# Shaping a minibinder for a Pseudomonas tail assembly chaperone

An arginine stands out on one face of a Pseudomonas tail assembly chaperone, a positive charge among helices and loops rich in leucine and phenylalanine. That face is our target, and the binder is a 69-residue miniprotein with two helices. Everything said here about binding rests on computed structures, with nothing measured in a laboratory.

Target sequence: MASANKQQKRAKRAKTKAKQLRVSRTKPAAVAFDLPEYEDPYFLDALQDEFAERPRDFLSLFYEMQDAEEESGRIDMMVRMLGLILVMTNEQPELLNRENAENEATAAQNLVENTLIAYRRWADDIDQEAAERWLHSPEVQADFEIARASFKEVLKILWDLEDAPE

Starting binder: SEKEREMQEVLDLVEETYNNYIDKLKELLKEAKKRGDKKLVKKLKFYIMFAYMDMNAPKRKVIIEFAAQ

Structure prediction before any mutation:
Amino acid sequence: MASANKQQKRAKRAKTKAKQLRVSRTKPAAVAFDLPEYEDPYFLDALQDEFAERPRDFLSLFYEMQDAEEESGRIDMMVRMLGLILVMTNEQPELLNRENAENEATAAQNLVENTLIAYRRWADDIDQEAAERWLHSPEVQADFEIARASFKEVLKILWDLEDAPE
Amino acid sequence: SEKEREMQEVLDLVEETYNNYIDKLKELLKEAKKRGDKKLVKKLKFYIMFAYMDMNAPKRKVIIEFAAQ
């Protein structure tokens, strides 16, 4: 069941990426991306369906992270993870309570780090200590800082939209 | 240089494409706020967040491909 779902999701993402890459290689100055047509009368319905399919559990999150890492690299995987965790914790605030931390900022940091460790264990079938060594290596920490800075810039843009961030 | 200019033109096209899409989402966000549809307002903010995040992947791929030339 999970294997078939993963293969189907990978095939869909690979097809989309290959189309974007092929267009870019054929005409460097002409790039076409497969975005929903916003003039479509069903545009909003399609967005809501897509959002309903986003990860709500960690296994689904790990598949998204793996796809991003394979297609776009570690930094982009980490940025996507941060965004998905924000949605998940917004819908399930109790995820932060599980971290048993002094405050929400520390709980969020712990959740993010633990997610990366669990992802690496799942993806590479390695133990806890090996995954922790991976996370704390200088190269990974440098990418993590870049990812956090990039994500923070996105959040700033969102907050500037309305003065009432959620 | 000319190679850097070509790369920047492609990056600008990526940004323009995503920004036009995001502008439509912002229009929908404004309408949802006007109607008081709080659930849709929250969803639209997340859609906009993911659109900005999704833009980064093609931009990075463009940079990598030009560097490989």

The arginine is target Arg80, which forms a salt bridge with binder Asp54, while binder Arg60 pairs with target Asp76. Nearby, the binder's second helix lays Phe46, Tyr47, Met49, Phe50 and Met53 against the target's helices. Its first helix follows a target loop, from Phe33 to Tyr38, and reaches target Phe43.

Each variant is made from the working design, the best so far, and replaces it only if it is predicted to bind better.

## 1. K33R and F46L

What do K33R and F46L do to the predicted interaction? They loosen it greatly, leaving no reliable pose. Binder Lys33, on the first helix, only grazes target Glu162, whereas Phe46 rests against target Phe51, Leu86, Val87 and Asn90. Leucine may be too small to replace that ring, though the paired substitutions cannot be judged separately.

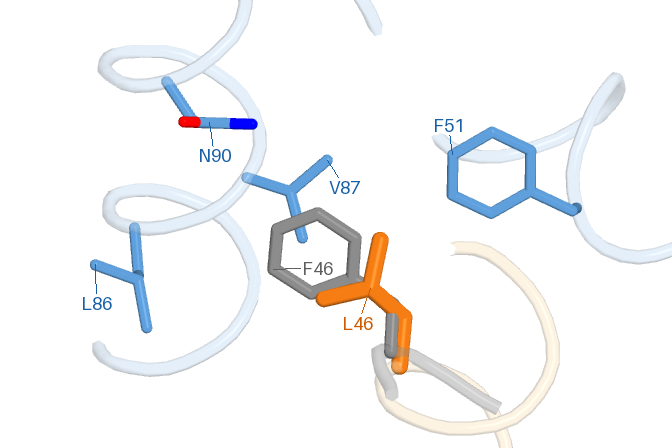
F46L beside target Phe51, Leu86, Val87 and Asn90, with the old side chain gray, the new one orange and target residues blue. Throughout, dashed lines are the polar contacts of just the one model drawn; the discussion ignores those that don't recur across predictions.

## 2. I64R and F66Y

In what direction, if any, do I64R and F66Y move predicted binding? Sharply upward, and this becomes the working design. Neither position, late in the second helix, had a steady contact. Tyr66 still has none, while Arg64 brushes target Glu71 and Ser72. Elsewhere, binder Lys45 gains target Glu162, Met49 gains Leu86 and Met53 gains Val154, though Phe50 loses Arg54. A positive charge may suit the acidic neighbourhood, but such light contact hardly explains so large a gain.

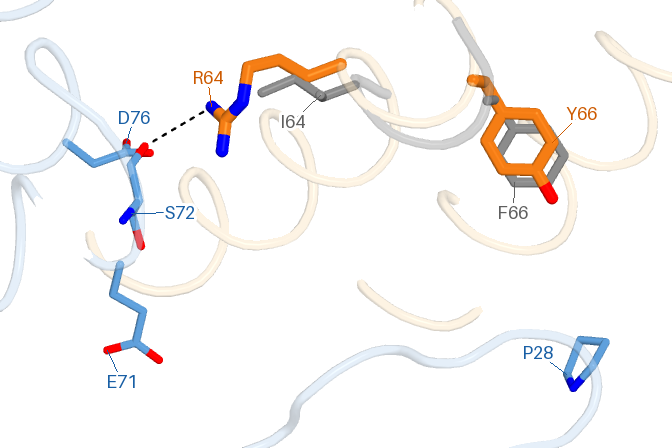
I64R and F66Y with target Pro28, Glu71, Ser72 and Asp76.

## 3. K24R and K42R

Is complex formation favoured or disfavoured by K24R and K42R? It is strongly disfavoured in the prediction. Both keep their charge and their neighbours: binder position 24 lies against target Tyr38 and Phe43, and position 42 grazes target Asn90. The explanation may lie farther away, where binder Lys43, Met49 and Ala57 lose target Phe51, Leu86 and Asp76, respectively.

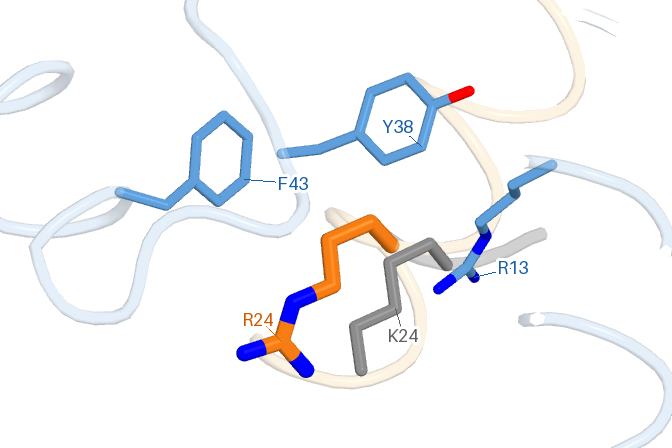
K24R near target Tyr38 and Phe43.

## 4. F46W and Y47L

Is the variant with F46W and Y47L a poorer binder than the working design? No, it is predicted to be about equivalent, so it is not kept. Binder Trp46 holds the old ring's partners and adds target Leu86. Leucine at binder position 47 still touches target Leu47 and Phe51, trading Gln48 for Glu50. Both remain hydrophobic, which may preserve the packing, although opposing effects could also cancel.

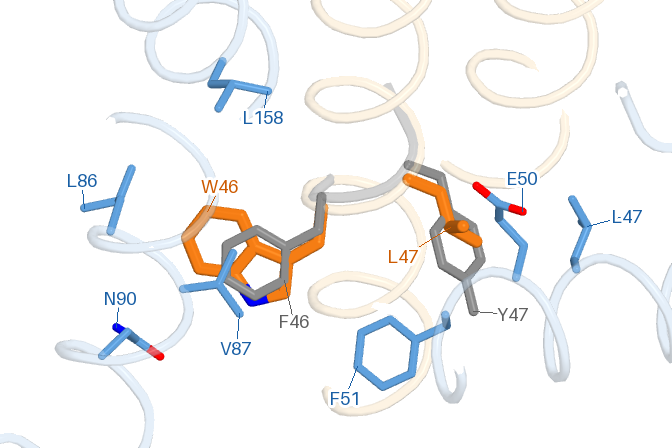
F46W and Y47L among target Leu47, Glu50, Phe51, Leu86, Val87 and Asn90.

## 5. L40F and A57K

What happens to the interaction with L40F and A57K? It is predicted to loosen considerably. Binder position 40 touches target Leu44 with either side chain. Ala57, however, sat against target Asp76, and the lysine merely skims Ser72. An opposite charge does not guarantee a salt bridge, and this spot may be too tight for a long side chain.

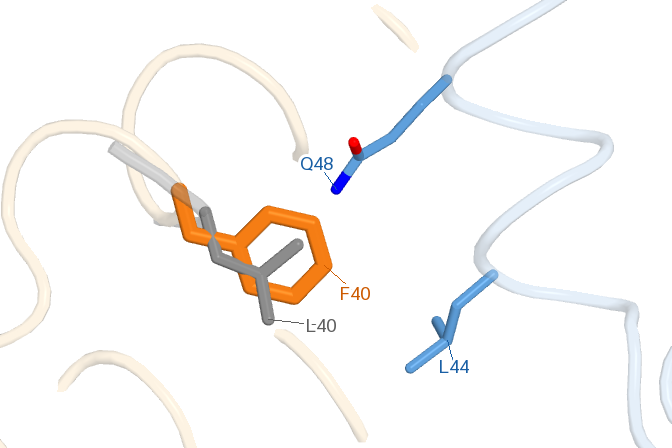
L40F beside target Leu44 and Gln48.

## 6. L25F and F46Y

Which way, if either, do L25F and F46Y move predicted binding? Steeply downward. Binder Phe25 adds target Tyr38 to its contact with Phe43, and Tyr46 hydrogen-bonds to target Asn90. But the pose shifts: binder Val14 and Thr17 leave target Phe33, and Tyr18 leaves Leu35. The new contacts apparently fail to repay the first helix's lost grip on the loop.

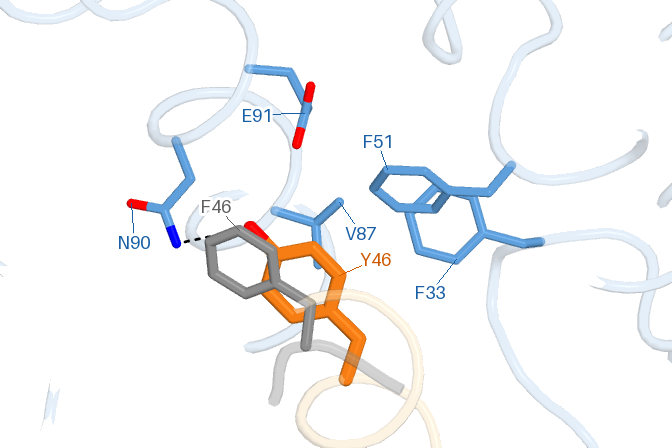
F46Y with target Phe51, Val87, Asn90 and Glu91.

## 7. L13E and K43S

Do L13E and K43S favour or disfavour the complex? They disfavour it in the model. Binder Leu13 lay against target Phe33, which glutamate hardly reaches. Binder Lys43 rested on target Phe51, while serine finds no steady partner. Each substitution takes nonpolar surface away from an aromatic ring, a plausible cost in both places.

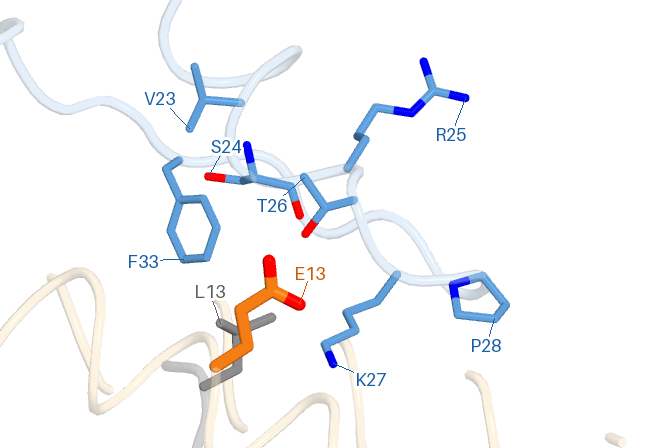
L13E near target Pro28 and Phe33.

## 8. M53F and A57L

Do M53F and A57L make a poorer binder? Yes, a much poorer one by prediction. Binder Phe53 keeps target Val79, Phe151 and Val154 but gives up the methionine's contacts with Arg80 and Gly83. Leu57 only brushes target Ser72, Asp76 and Arg80, where alanine fitted against Asp76. Added bulk one turn apart may keep the helix from seating, and binder Met49 does lose target Phe151.

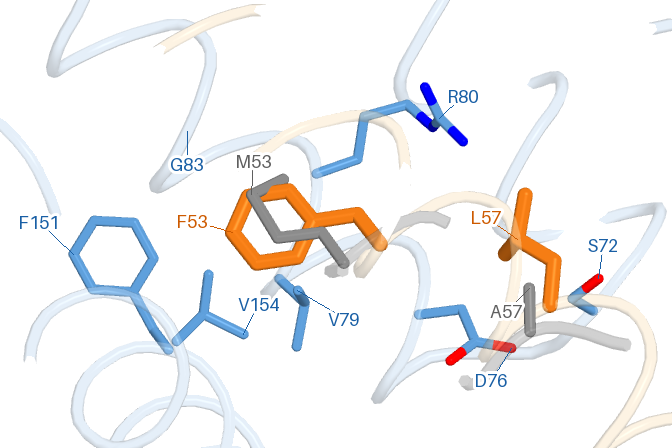
M53F and A57L facing target Asp76, Val79, Arg80, Phe151 and Val154.

## 9. K42M and R64F

How do K42M and R64F affect the predicted interaction? They weaken it severely, and no dependable pose emerges. Binder Lys42 was just within reach of target Asn90, as Arg64 was of Glu71 and Ser72. Losing two positive charges could matter against this acidic target, though those faint contacts leave the cause uncertain.

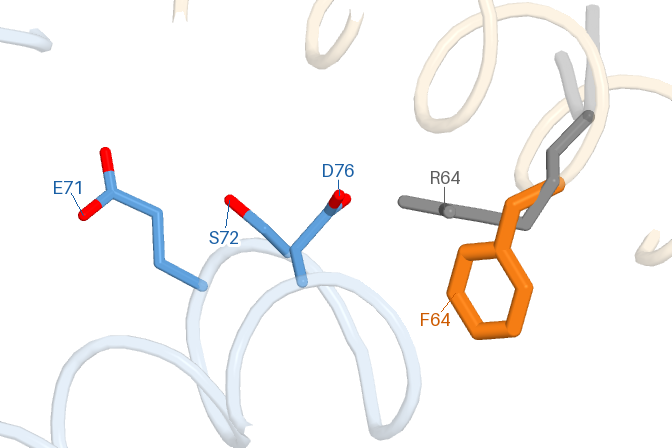
R64F, laid onto the earlier design's pose, near target Glu71, Ser72 and Asp76.

## 10. K43M and M53I

Where do K43M and M53I take predicted binding? Upward, giving a new working design. Binder Met43 extends the lysine's contact with target Phe51 to Leu47 and Gln48, as might suit an uncharged, flexible chain. Next to it on the helix, binder Lys42 settles against target Asn90, and Tyr47 gains hydrogen bonds to target Glu50 and the Leu47 backbone.

Binder Ile53 keeps target Val79, Phe151 and Val154 while dropping Arg80 and Gly83. Phe53 dropped the same partners, so that loss alone is unlikely to explain its variant's decline.

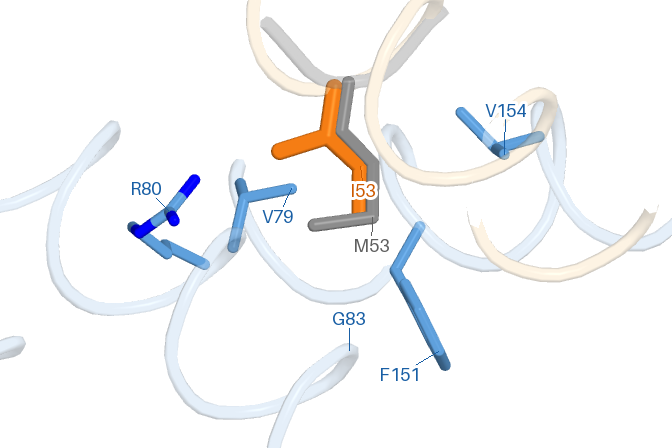
M53I with target Val79, Arg80, Gly83, Phe151 and Val154.

## 11. V14Y and F46W

Is the complex helped or hindered by V14Y and F46W? It is predicted to be hindered. Binder Tyr14 touches target Phe33 as valine did, and Trp46 again adds target Leu86. Meanwhile binder Val10, Lys42 and Met49 lose target Ala29, Asn90 and Leu86, respectively. The larger rings may displace their neighbours more than they add grip.

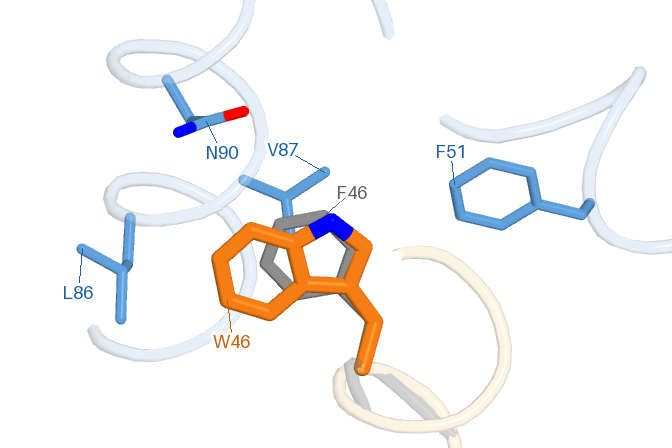
F46W against target Phe51, Leu86, Val87 and Asn90.

## 12. N20K

Is the N20K variant a poorer binder than the working design? No, it is predicted to be a better one, and it is carried forward. On the first helix, both asparagine and lysine only graze target Tyr38, although binder Leu40 now gains target Gln48. This lone substitution earns the credit, but the contacts say little about why. Lysine may stabilise the helix or complement the acidic residues of the target loop.

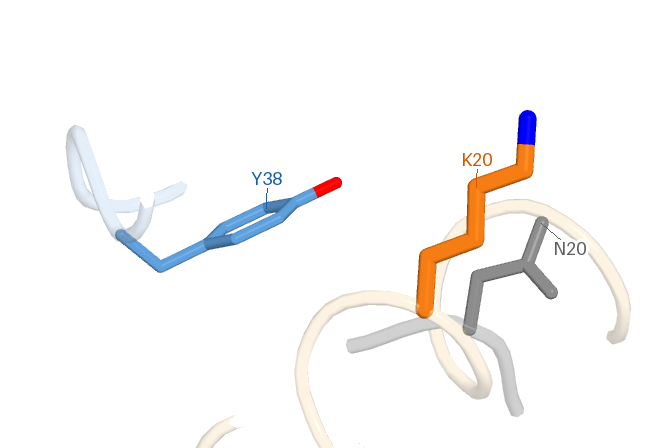
N20K beside target Tyr38.

## 13. L28M

What does L28M do to the predicted interaction? Nothing notable, so leucine stays. Binder Met28 keeps target Phe43 and reaches Leu44, while binder Leu40 loses target Gln48. This part of the first helix seems to accept either hydrophobic side chain.

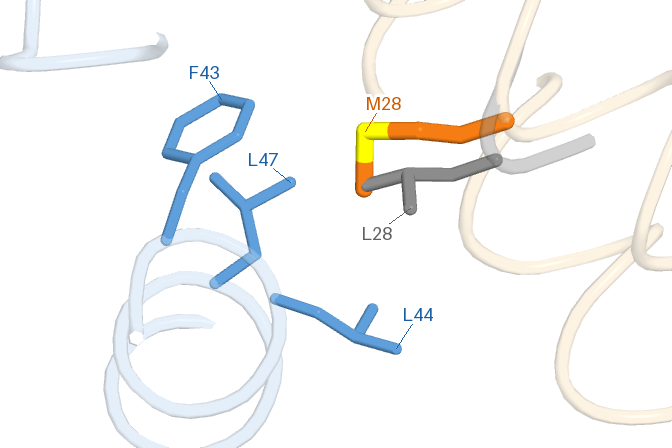
L28M near target Phe43, Leu44 and Leu47.

## 14. Q69L

In what direction, if any, does Q69L move predicted binding? It stays about level, and the working design is unchanged. The binder's C-terminal residue has no steady target contact in either form, so the extra hydrophobic surface presumably has nothing to meet.

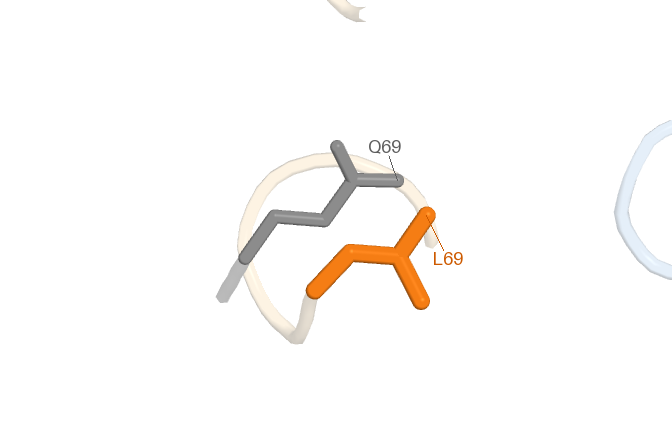
Q69L, with no target residue close enough to be drawn.

## 15. K39E and F46W

Is complex formation favoured or disfavoured by K39E and F46W? Neither, by prediction, and the variant is set aside. Binder position 39 stays clear of the target with either charge. Trp46 once more adds target Leu86, while binder Lys42 loses target Asn90 and Lys20 settles against Tyr38. Tryptophan looks tolerated without offering an advantage, which suggests that V14Y contributed to the earlier decline.

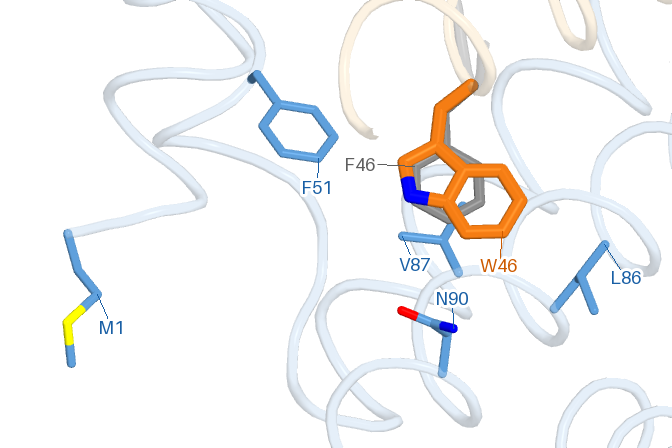
F46W with target Phe51, Leu86, Val87 and Asn90.

## 16. L40F and K61M

Do L40F and K61M give a poorer binder? Yes, the prediction is poorer. Binder Phe40 keeps target Leu44 and Gln48, and Met61 finds target Ser72, where lysine had no steady contact. However, binder Met43 loses target Leu47, Tyr47 loses its hydrogen bond to Glu50, and Lys24 loses Phe43. The ring at position 40 may disturb nearby packing, though it is never tested alone.

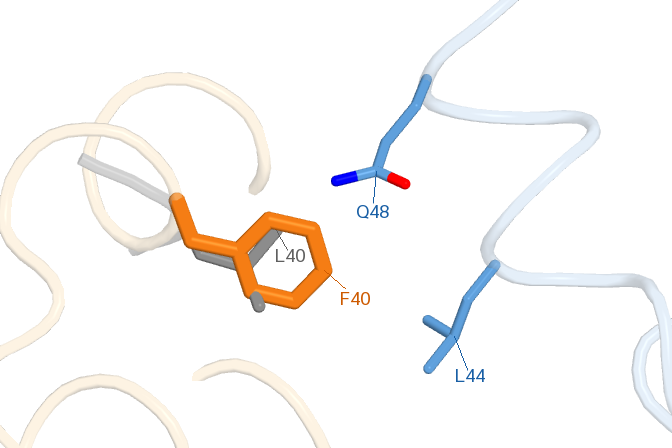
L40F against target Leu44 and Gln48.

## 17. Y52D and R64Q

What do Y52D and R64Q do to the predicted interaction? They loosen it drastically, and the model finds no trustworthy pose. Binder Tyr52 covered target Val154 and Ile157, a greasy patch ill suited to a short, charged aspartate. Arg64 only brushed target Ser72, but glutamine removes its charge. Either substitution could be responsible.

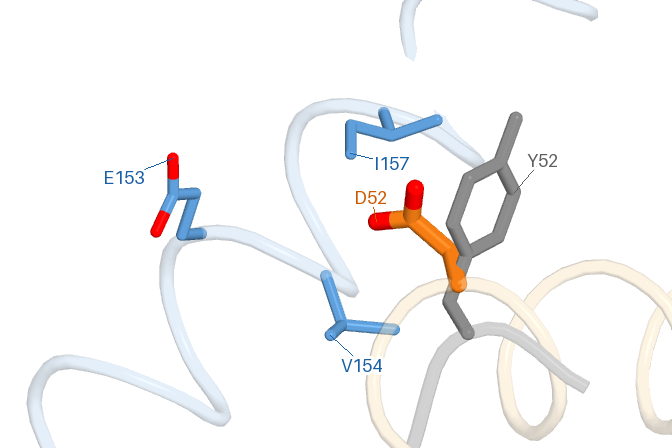
Y52D, laid onto the earlier design's pose, near target Glu153, Val154 and Ile157.

## What this target wants

The best design carries N20K, K43M, M53I, I64R and F66Y. It is predicted to bind far better than the start, with a confidently modelled interface.

Final binder: SEKEREMQEVLDLVEETYNKYIDKLKELLKEAKKRGDKKLVKMLKFYIMFAYIDMNAPKRKVIREYAAQ

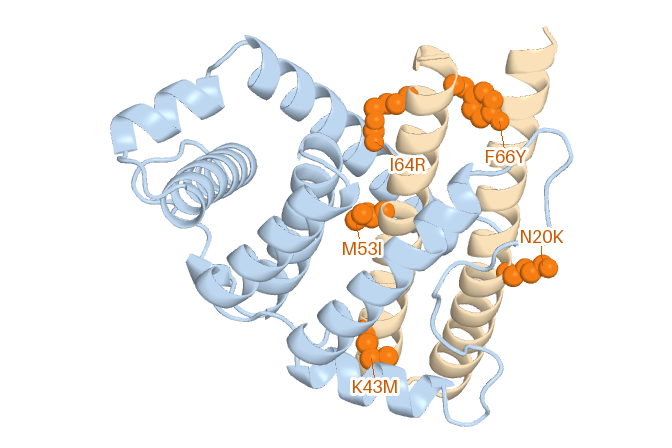
The final complex, with the target pale blue, the binder pale orange and side chains that differ from the start as orange spheres.

The predictions favour a hydrophobic face along the binder's second helix. Met43, Phe46 and Tyr47 gather around target Phe51, with tryptophan apparently tolerated at 46. Met49 and Phe50 cover target Gly83, while Ile48, Tyr52 and Ile53 meet the target helix running from Phe151 to Leu161. On the first helix, Val14, Tyr18 and Tyr21 hold the target loop, and Leu25 and Leu28 rest on target Phe43.

Around that core, the favoured design pairs binder Asp54 with target Arg80, Arg60 with Asp76, and Lys45 with Glu162. Lysine at binder position 20 improves the prediction. Arginine at 64 looks worth keeping, since both variants that replace it lose a reliable pose, although each carries another substitution.

What to avoid is less certain, because every predicted decline involves paired substitutions. The results argue against enlarging binder Ala57, putting bulky rings at 14, 25, 40 or 53, using leucine or tyrosine at 46, and placing acidic or small polar side chains at 13, 43 or 52. Above all, the predictions favour substitutions that leave the surrounding packing intact.